# Fitting a nanobody to a MIP18 family-like domain

An arginine projects from a helix of the target, offering a positive charge beside a patch of methionines and leucines. The target is a MIP18 family-like domain-containing protein from the Methanomada group, and the binder is a nanobody. Every structure and binding outcome here is computed rather than measured.

Target sequence: MSEELALAVKDAVSVVNDPHMGVSIVDMGIVQSIAIEGSTAELVIKPTNPGCMSVTRIAAQAKAEALKVEGIDKVKIIIEGHVMADSLNEMLNRD

Starting nanobody: EVQLVESGGGLVQPGGSLTLSCAASGSTSSILTMAWYRQAPGKKRELVAEIDFLGLTDYMDSVKGRFTISRDNAKNSVYLQMNSLRAEDTAVYYCAALAQIGRGGVAYHWGQGTLVTVSS

In silico complex, binder last:
């Protein structure tokens, strides 16, 4: 079952810190959910404010760390709660 | 590959101004953010200013109101306008680009660094 894989992904992305707080994005609750379907991880990322300027780097780094997990071939990023979410989701999920 | 070339460093008196430039070449359409970092002797490299592909900017607290990051997409370049310079701003300044490298991977690419010295 994918529970073990979801925990591995969560651990992997926990190394990404918010640059202003210096705290893991997982500990801050910015990573809202991690869902596994087959070898695809879907990360829902909700920044602490809708105009967060660091979200691009945070999401890109989280995607990269999740892809390092054995058993994950693809990561889908879903940005929620940001004024530019549509543009971010388009760019961050390009192959 | 992304390649970064910085310029504009030098010696300036306290209260003075400098403009740093960073020209990107290569696979520039893959760049998600460009940033300036700095490293003073005996200190860790620290983020000074960042601008992403949407034009959103962020600054470290000690430079807000004094430094401005900007981007010229036609030239694939970013600039750091540094005003009201202080001795504490003395450091080697590095341009950095966070770029996608395929299959969701990202990598930082770094310039060579340009020295800024603020001294009377």
């Amino acid at each position: 079952m994918s529970e073990e894989l979801a925990l591995a992904v969560k651990d992997a992305v926990s190394v990404v810190n918010d640059p202003h707080m210096g705290v893991s994005i997982v500990d801050m609750g910015i990573v809202q959910s991690i869902a596994i379907e087959g070898s695809t991880a879907e990360l829902v990322i909700k920044p602490t404010n809708p105009g967060c300027m660091s979200v691009t780097r945070i999401a890109a780094q989280a995607k990269a760390e999740a892809l390092k997990v054995e058993g994950i071939d693809k990561v889908k990023i879903i940005i929620e709660g940001h004024v530019m979410a549509d543009s971010l989701n388009e760019m961050l999920n390009r192959d | 590959e992304v390649q970064l070339v910085e310029s504009g460093g030098g010696l300036v008196q306290p209260g003075g101004s400098l403009t740093l430039s960073c020209a990107a070449s290569g696979s520039t359409s893959s760049i998600l953010t460009m940033a300036w970092y700095r490293q003073a002797p005996g200190k860790k490299r620290e983020l000074v200013a960042e601008i992403d592909f949407l034009g959103l900017t962020d600054y470290m607290d000690s430079v807000k109101g004094r430094f401005t990051i900007s981007r010229d997409n036609a030239k694939n370049s970013v600039y750091l306008q540094m005003n009201s310079l202080r001795a504490e701003d003395t450091a080697v300044y590095y341009c950095a680009a966070l770029a996608q490298i395929g299959r969701g991977g990202v990598a930082y690419h770094w310039g060579q660094g340009t020295l800024v010295t603020v001294s009377s």

Numbering is sequential along each chain, without an antibody scheme. In the initial working design, binder Glu50 pairs with that arginine, target Arg57. Binder Asp52 hydrogen-bonds to target Thr56, while binder Phe53 and Leu54 cover the hydrophobic patch.

## Mutant 1

Problem: What does L56F+R103K, in CDR2 and CDR3, do?

Solution: It is predicted to be neutral and is not kept. Binder Leu56 rests on target Met53, and the broader phenylalanine also reaches Gly51, His82, Val83 and Met84. Binder residue 103 stays peripheral. The contacts do not explain why wider coverage brings no gain.

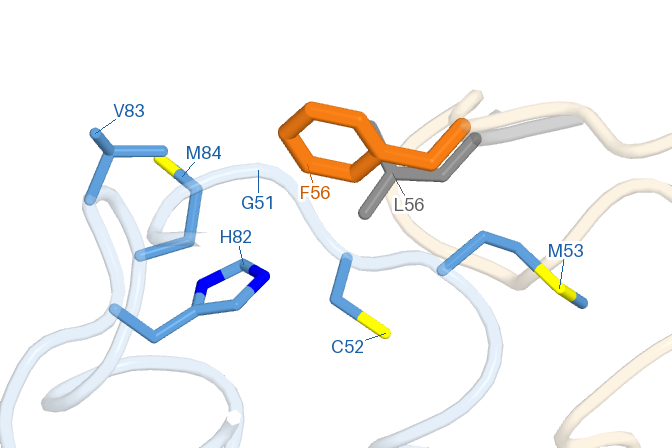
L56F, with the old side chain gray, the new one orange, and target residues including Met53, His82 and Met84 blue. Dashes in these pictures mark polar contacts in a single prediction; a bond that most other predictions lack is treated as absent in the text.

## Mutant 2

Problem: How does CDR2 take the aromatic pair L54F+L56F?

Solution: The pair is predicted to impair binding. The leucines contact target Met53, Met84, Ser87 and Leu88, but the mutant cannot be placed reliably. Since Mutant 1 tolerates L56F, crowding at binder position 54 is the likelier cause.

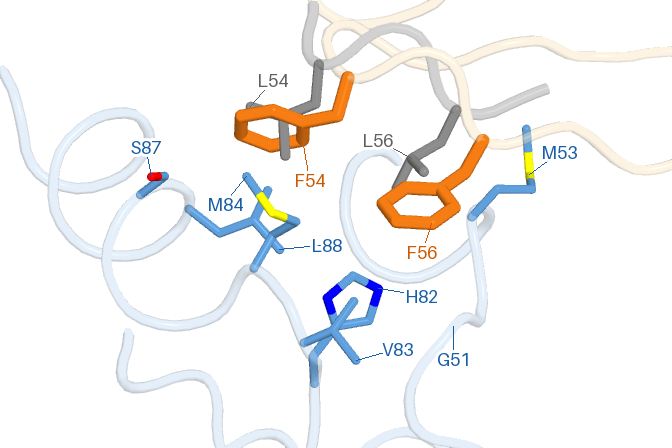
L54F+L56F near target Met53, Met84, Ser87 and Leu88.

## Mutant 3

Problem: What follows from E50D+T57I, both in CDR2?

Solution: This is predicted to be beneficial and becomes the working design. Binder Asp50 keeps the salt bridge to target Arg57, and binder Ile57, like the threonine, only grazes target Met53. Binder Asp58 trades its hydrogen bond to target Ser54 for a salt bridge to Arg57, while binder Leu32 and Leu98 gain target Leu92 and Ala60, respectively. The shorter acid may let the surfaces settle closer, though neither mutation is tested alone.

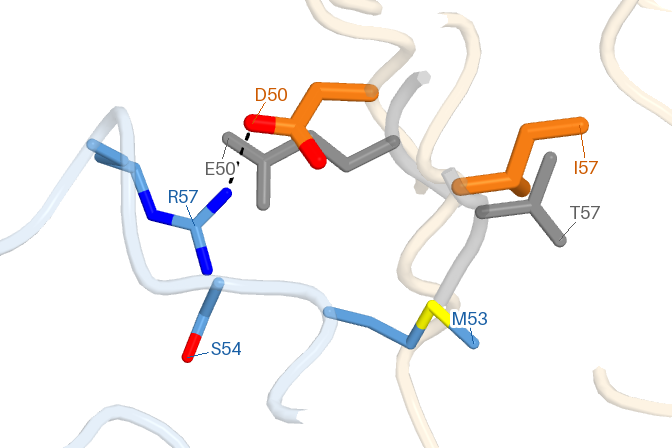
E50D+T57I beside target Met53, Ser54 and Arg57.

## Mutant 4

Problem: Q100I+V106F makes CDR3 more hydrophobic; how does it fare?

Solution: It is predicted to be deleterious. Binder Ile100 cannot make glutamine's hydrogen bond to the target Met91 backbone. Binder Phe106 presses against target Ala60, Lys63 and Leu92, where valine made little contact. However, binder Leu32 loses target Leu92 and binder Thr33 loses target Thr56, suggesting that the ring displaces CDR1.

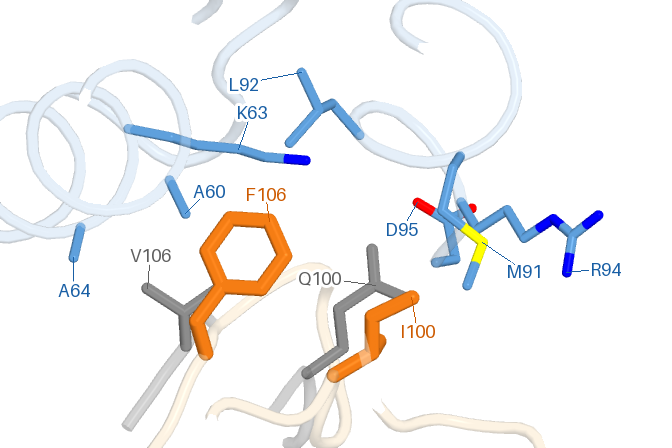
Q100I+V106F with target Ala60, Lys63, Met91 and Leu92.

## Mutant 5

Problem: What is the effect of F53S+D58T in CDR2?

Solution: It is predicted to impair binding severely, and no dependable pose emerges. Binder Phe53 covers target Thr56, Leu88 and Met91, while binder Asp58 holds target His20 and Arg57. Serine lacks the nonpolar surface and threonine the charge, so either loss could be responsible.

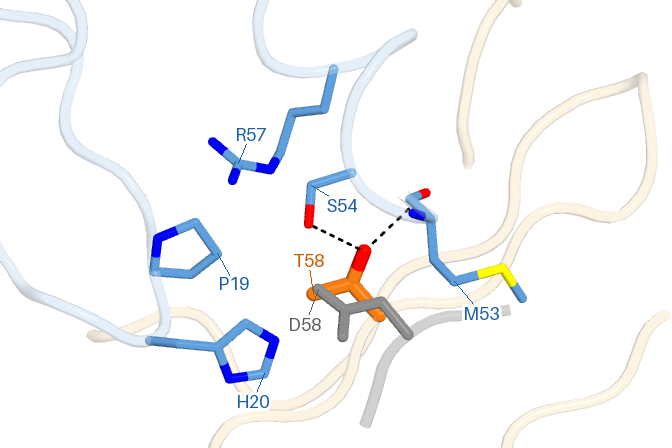
D58T near target His20, Ser54 and Arg57.

## Mutant 6

Problem: How does L54W+I57N, also in CDR2, compare with the working design?

Solution: The mutant is predicted to be strongly deleterious. Binder Trp54 retains target Met84, Ser87 and Leu88 and adds Met91, while binder Asn57 remains marginal. Despite new hydrogen bonds elsewhere, binder Phe53 loses target Thr56 and Leu88, and binder Leu32 loses target Leu92. The bulky indole may push its neighbor off the patch.

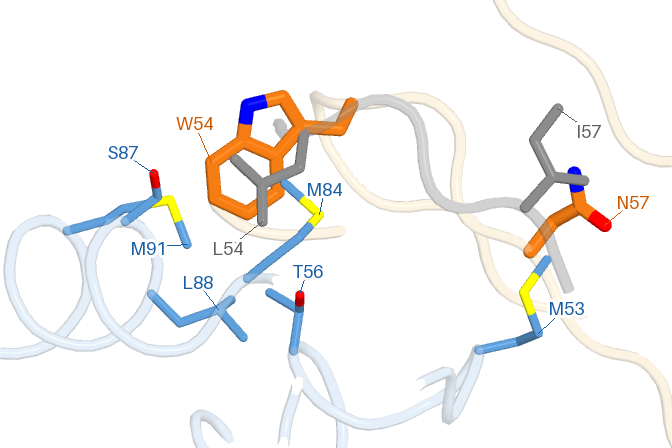
L54W+I57N with target Met53, Met84, Leu88 and Met91.

## Mutant 7

Problem: What happens with T33E+D52T, spanning CDR1 and CDR2?

Solution: These mutations are predicted to impair binding greatly, leaving the pose uncertain. Both original binder residues lie against target Thr56, with Asp52 hydrogen-bonded to it. A long acid and a branched threonine may fit that spot poorly.

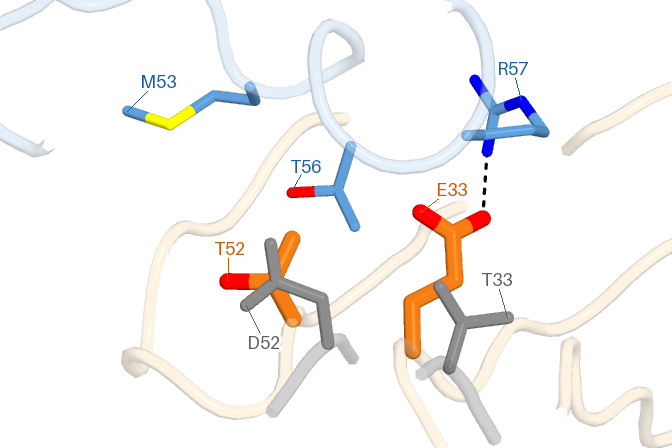
T33E+D52T around target Met53, Thr56 and Arg57.

## Mutant 8

Problem: D52H+G104Y adds rings to CDR2 and CDR3; what results?

Solution: The combination is predicted to be highly deleterious, with no trustworthy placement. Histidine may disrupt binder Asp52's hydrogen bond to target Thr56. Alternatively, tyrosine may strain the loop where binder Gly104 skims target Lys63, Leu67 and Asp95.

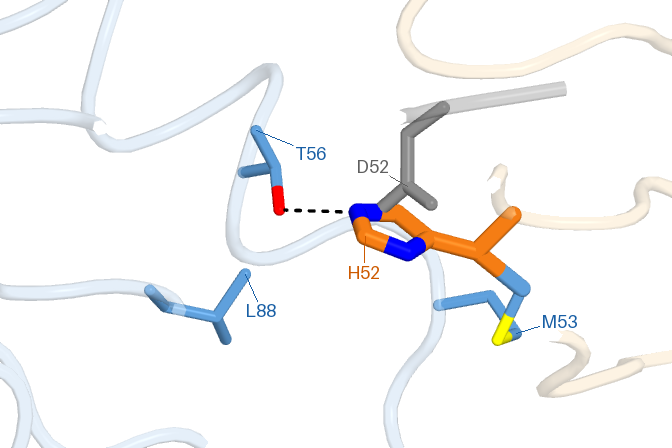
D52H beside target Met53, Thr56 and Leu88.

## Mutant 9

Problem: How do the neighboring CDR2 amides of D52Q+F53N perform?

Solution: They are predicted to impair binding sharply, and their contacts cannot be assigned. Glutamine is longer than the aspartate that bonds to target Thr56, and polar asparagine probably cannot replace a ring against target Leu88 and Met91.

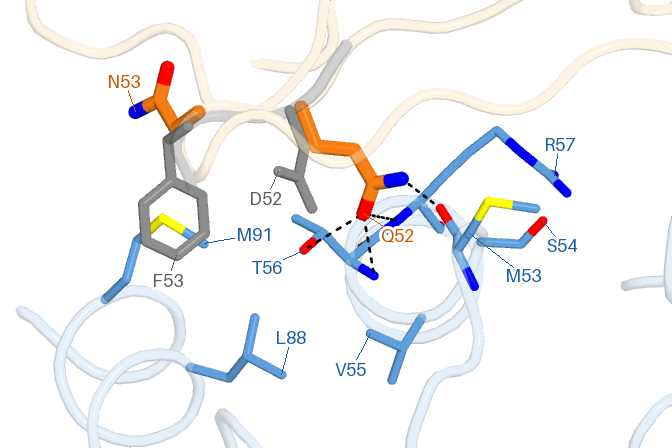
D52Q+F53N with target Thr56, Leu88 and Met91.

## Mutant 10

Problem: What comes of enlarging CDR2 and CDR3 residues with D50W+G105L?

Solution: The change is predicted to be strongly deleterious and yields no convincing complex. Tryptophan removes binder Asp50's charge pairing with target Arg57. Binder Gly105 hardly meets target Leu67, but its flexibility could also matter.

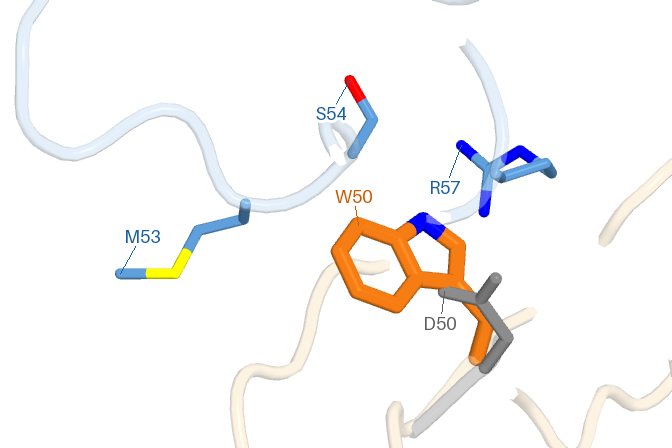
D50W, overlaid on the working design's pose, near target Met53, Ser54 and Arg57.

## Mutant 11

Problem: Does I57Y+Q100P, in CDR2 and CDR3, alter the prediction?

Solution: It is predicted to impair binding severely, and the binding mode is unresolved. Binder Ile57 only brushes target Met53, whereas binder Gln100 donates a hydrogen bond to the target Met91 backbone. Proline may distort CDR3, although tyrosine's bulk cannot be excluded.

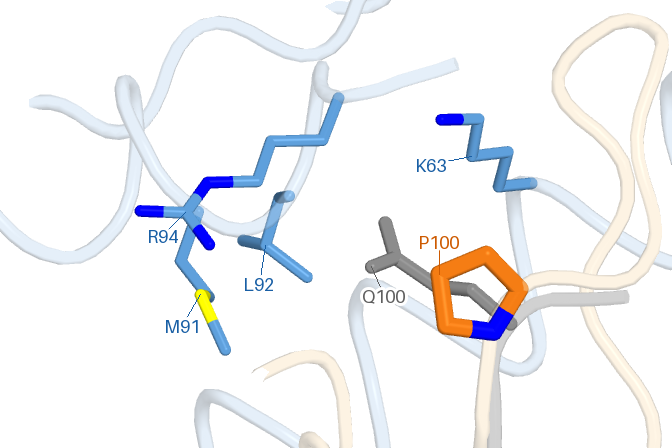
Q100P beside target Lys63, Met91, Leu92 and Arg94.

## Mutant 12

Problem: D52S+F53E moves a negative charge along CDR2; what is the consequence?

Solution: The move is predicted to be deleterious. Binder Ser52 touches target Thr56 without aspartate's hydrogen bond. Binder Glu53 keeps target Met91 and forms a salt bridge with Arg94, but gives up Thr56 and Leu88. The new ion pair and extra packing by nearby binder leucines apparently cannot compensate.

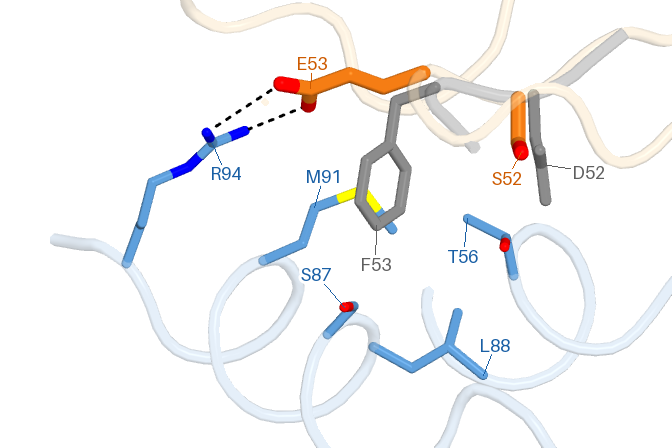
D52S+F53E with target Thr56, Leu88, Met91 and Arg94.

## Mutant 13

Problem: How does CDR2 respond to L54I+Y59M?

Solution: This mutant is predicted to impair binding. Binder Ile54 keeps target Met84 and Leu88 but loses Ser87, while binder residue 59 scarcely meets target His20 in either form. Leucine's branching may suit the patch better, though the mutations are not separated.

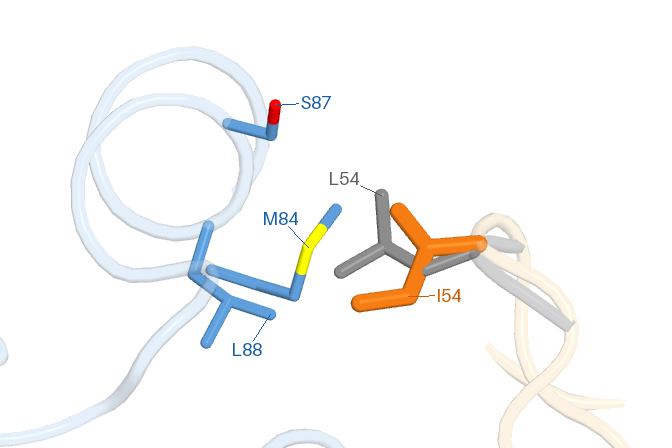
L54I against target Met84, Ser87 and Leu88.

## Mutant 14

Problem: What if D50I+G104D removes an acid from CDR2 and adds one to CDR3?

Solution: The exchange is predicted to be highly deleterious, with no reliable pose. As in Mutant 10, binder position 50 can no longer pair with target Arg57. Binder Asp104 might also be repelled by target Asp95, which the glycine lightly touches.

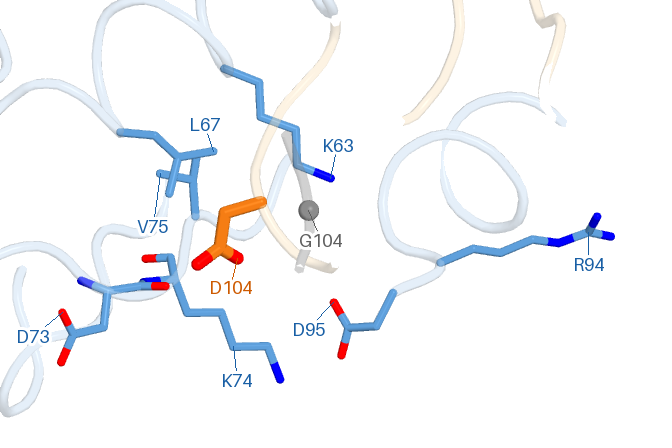
G104D, overlaid on the working design's pose, near target Lys63, Leu67 and Asp95.

## Mutant 15

Problem: How do the previously seen mutations L56F+Q100I behave together?

Solution: Together they are predicted to improve binding, and both enter the working design. Binder Phe56 extends leucine's contact with target Met53 to His82 and Met84. Binder Ile100 gives up the hydrogen bond to target Met91 and leans on Arg94, presumably along its nonpolar stem. Target Lys63 gains a hydrogen bond to the binder Gly104 backbone and contact with binder Val106. Mutant 4 has the same parent and also carries Q100I, so phenylalanine appears better placed at binder position 56 than at 106.

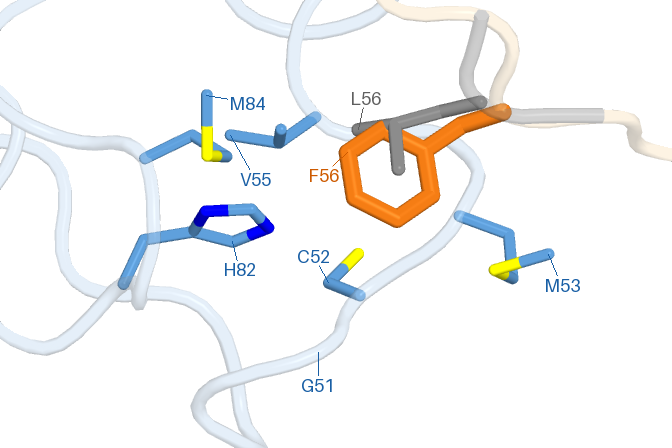
L56F among target Met53, His82 and Met84.

## Mutant 16

Problem: What do the CDR2 substitutions F53L+F56Y do?

Solution: They are predicted to impair binding greatly, and the complex becomes uncertain. Leucine may underfill binder Phe53's place on target Thr56, Leu88 and Met91. Tyrosine may bury an unpaired hydroxyl near target Met53, His82 and Met84.

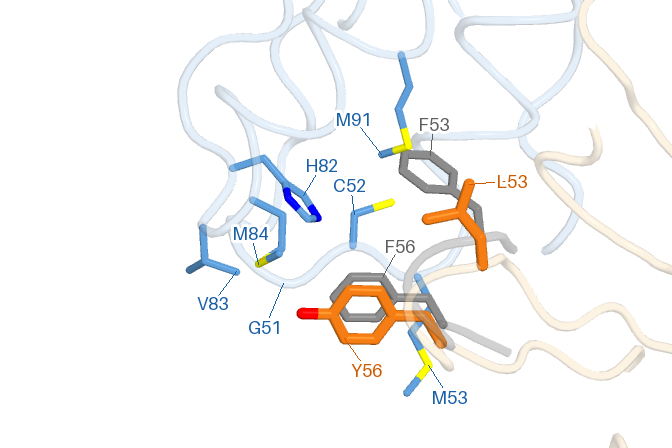
F53L+F56Y with target Met53, His82, Met84 and Met91.

## What this target wants

The best design carries E50D+L56F+T57I+Q100I. It is predicted to bind far better than the start, with moderate confidence in the modelled interface.

Final sequence: EVQLVESGGGLVQPGGSLTLSCAASGSTSSILTMAWYRQAPGKKRELVADIDFLGFIDYMDSVKGRFTISRDNAKNSVYLQMNSLRAEDTAVYYCAALAIIGRGGVAYHWGQGTLVTVSS

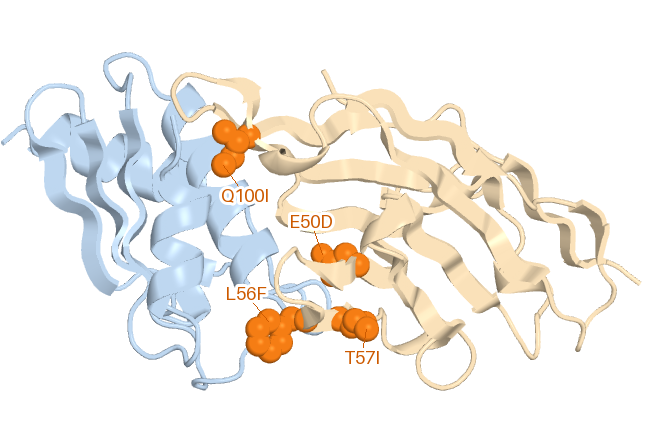
The final complex, with the target pale blue, the binder pale orange and side chains that differ from the start as orange spheres.

The predictions favor an interface centered on the binder's CDR2. Short acids serve the polar side: Asp50 and Asp58 pair with target Arg57, Asp58 also bonds to target His20, and Asp52 bonds to target Thr56. On the hydrophobic side, binder Phe53 covers target Leu88 and Met91, binder Leu54 meets target Met84 and Leu88, and binder Phe56 spans target Met53, His82 and Met84. Phe56 is favored in company with binder Ile100, which lies against target Arg94.

With the caveat that mutations always come in pairs here, the predictions disfavor removing those acids, replacing binder Phe53, reshaping Leu54, or adding a hydroxyl to Phe56. In CDR3, they favor keeping Gly104, Gly105 and a small residue at 106, and avoiding proline at 100.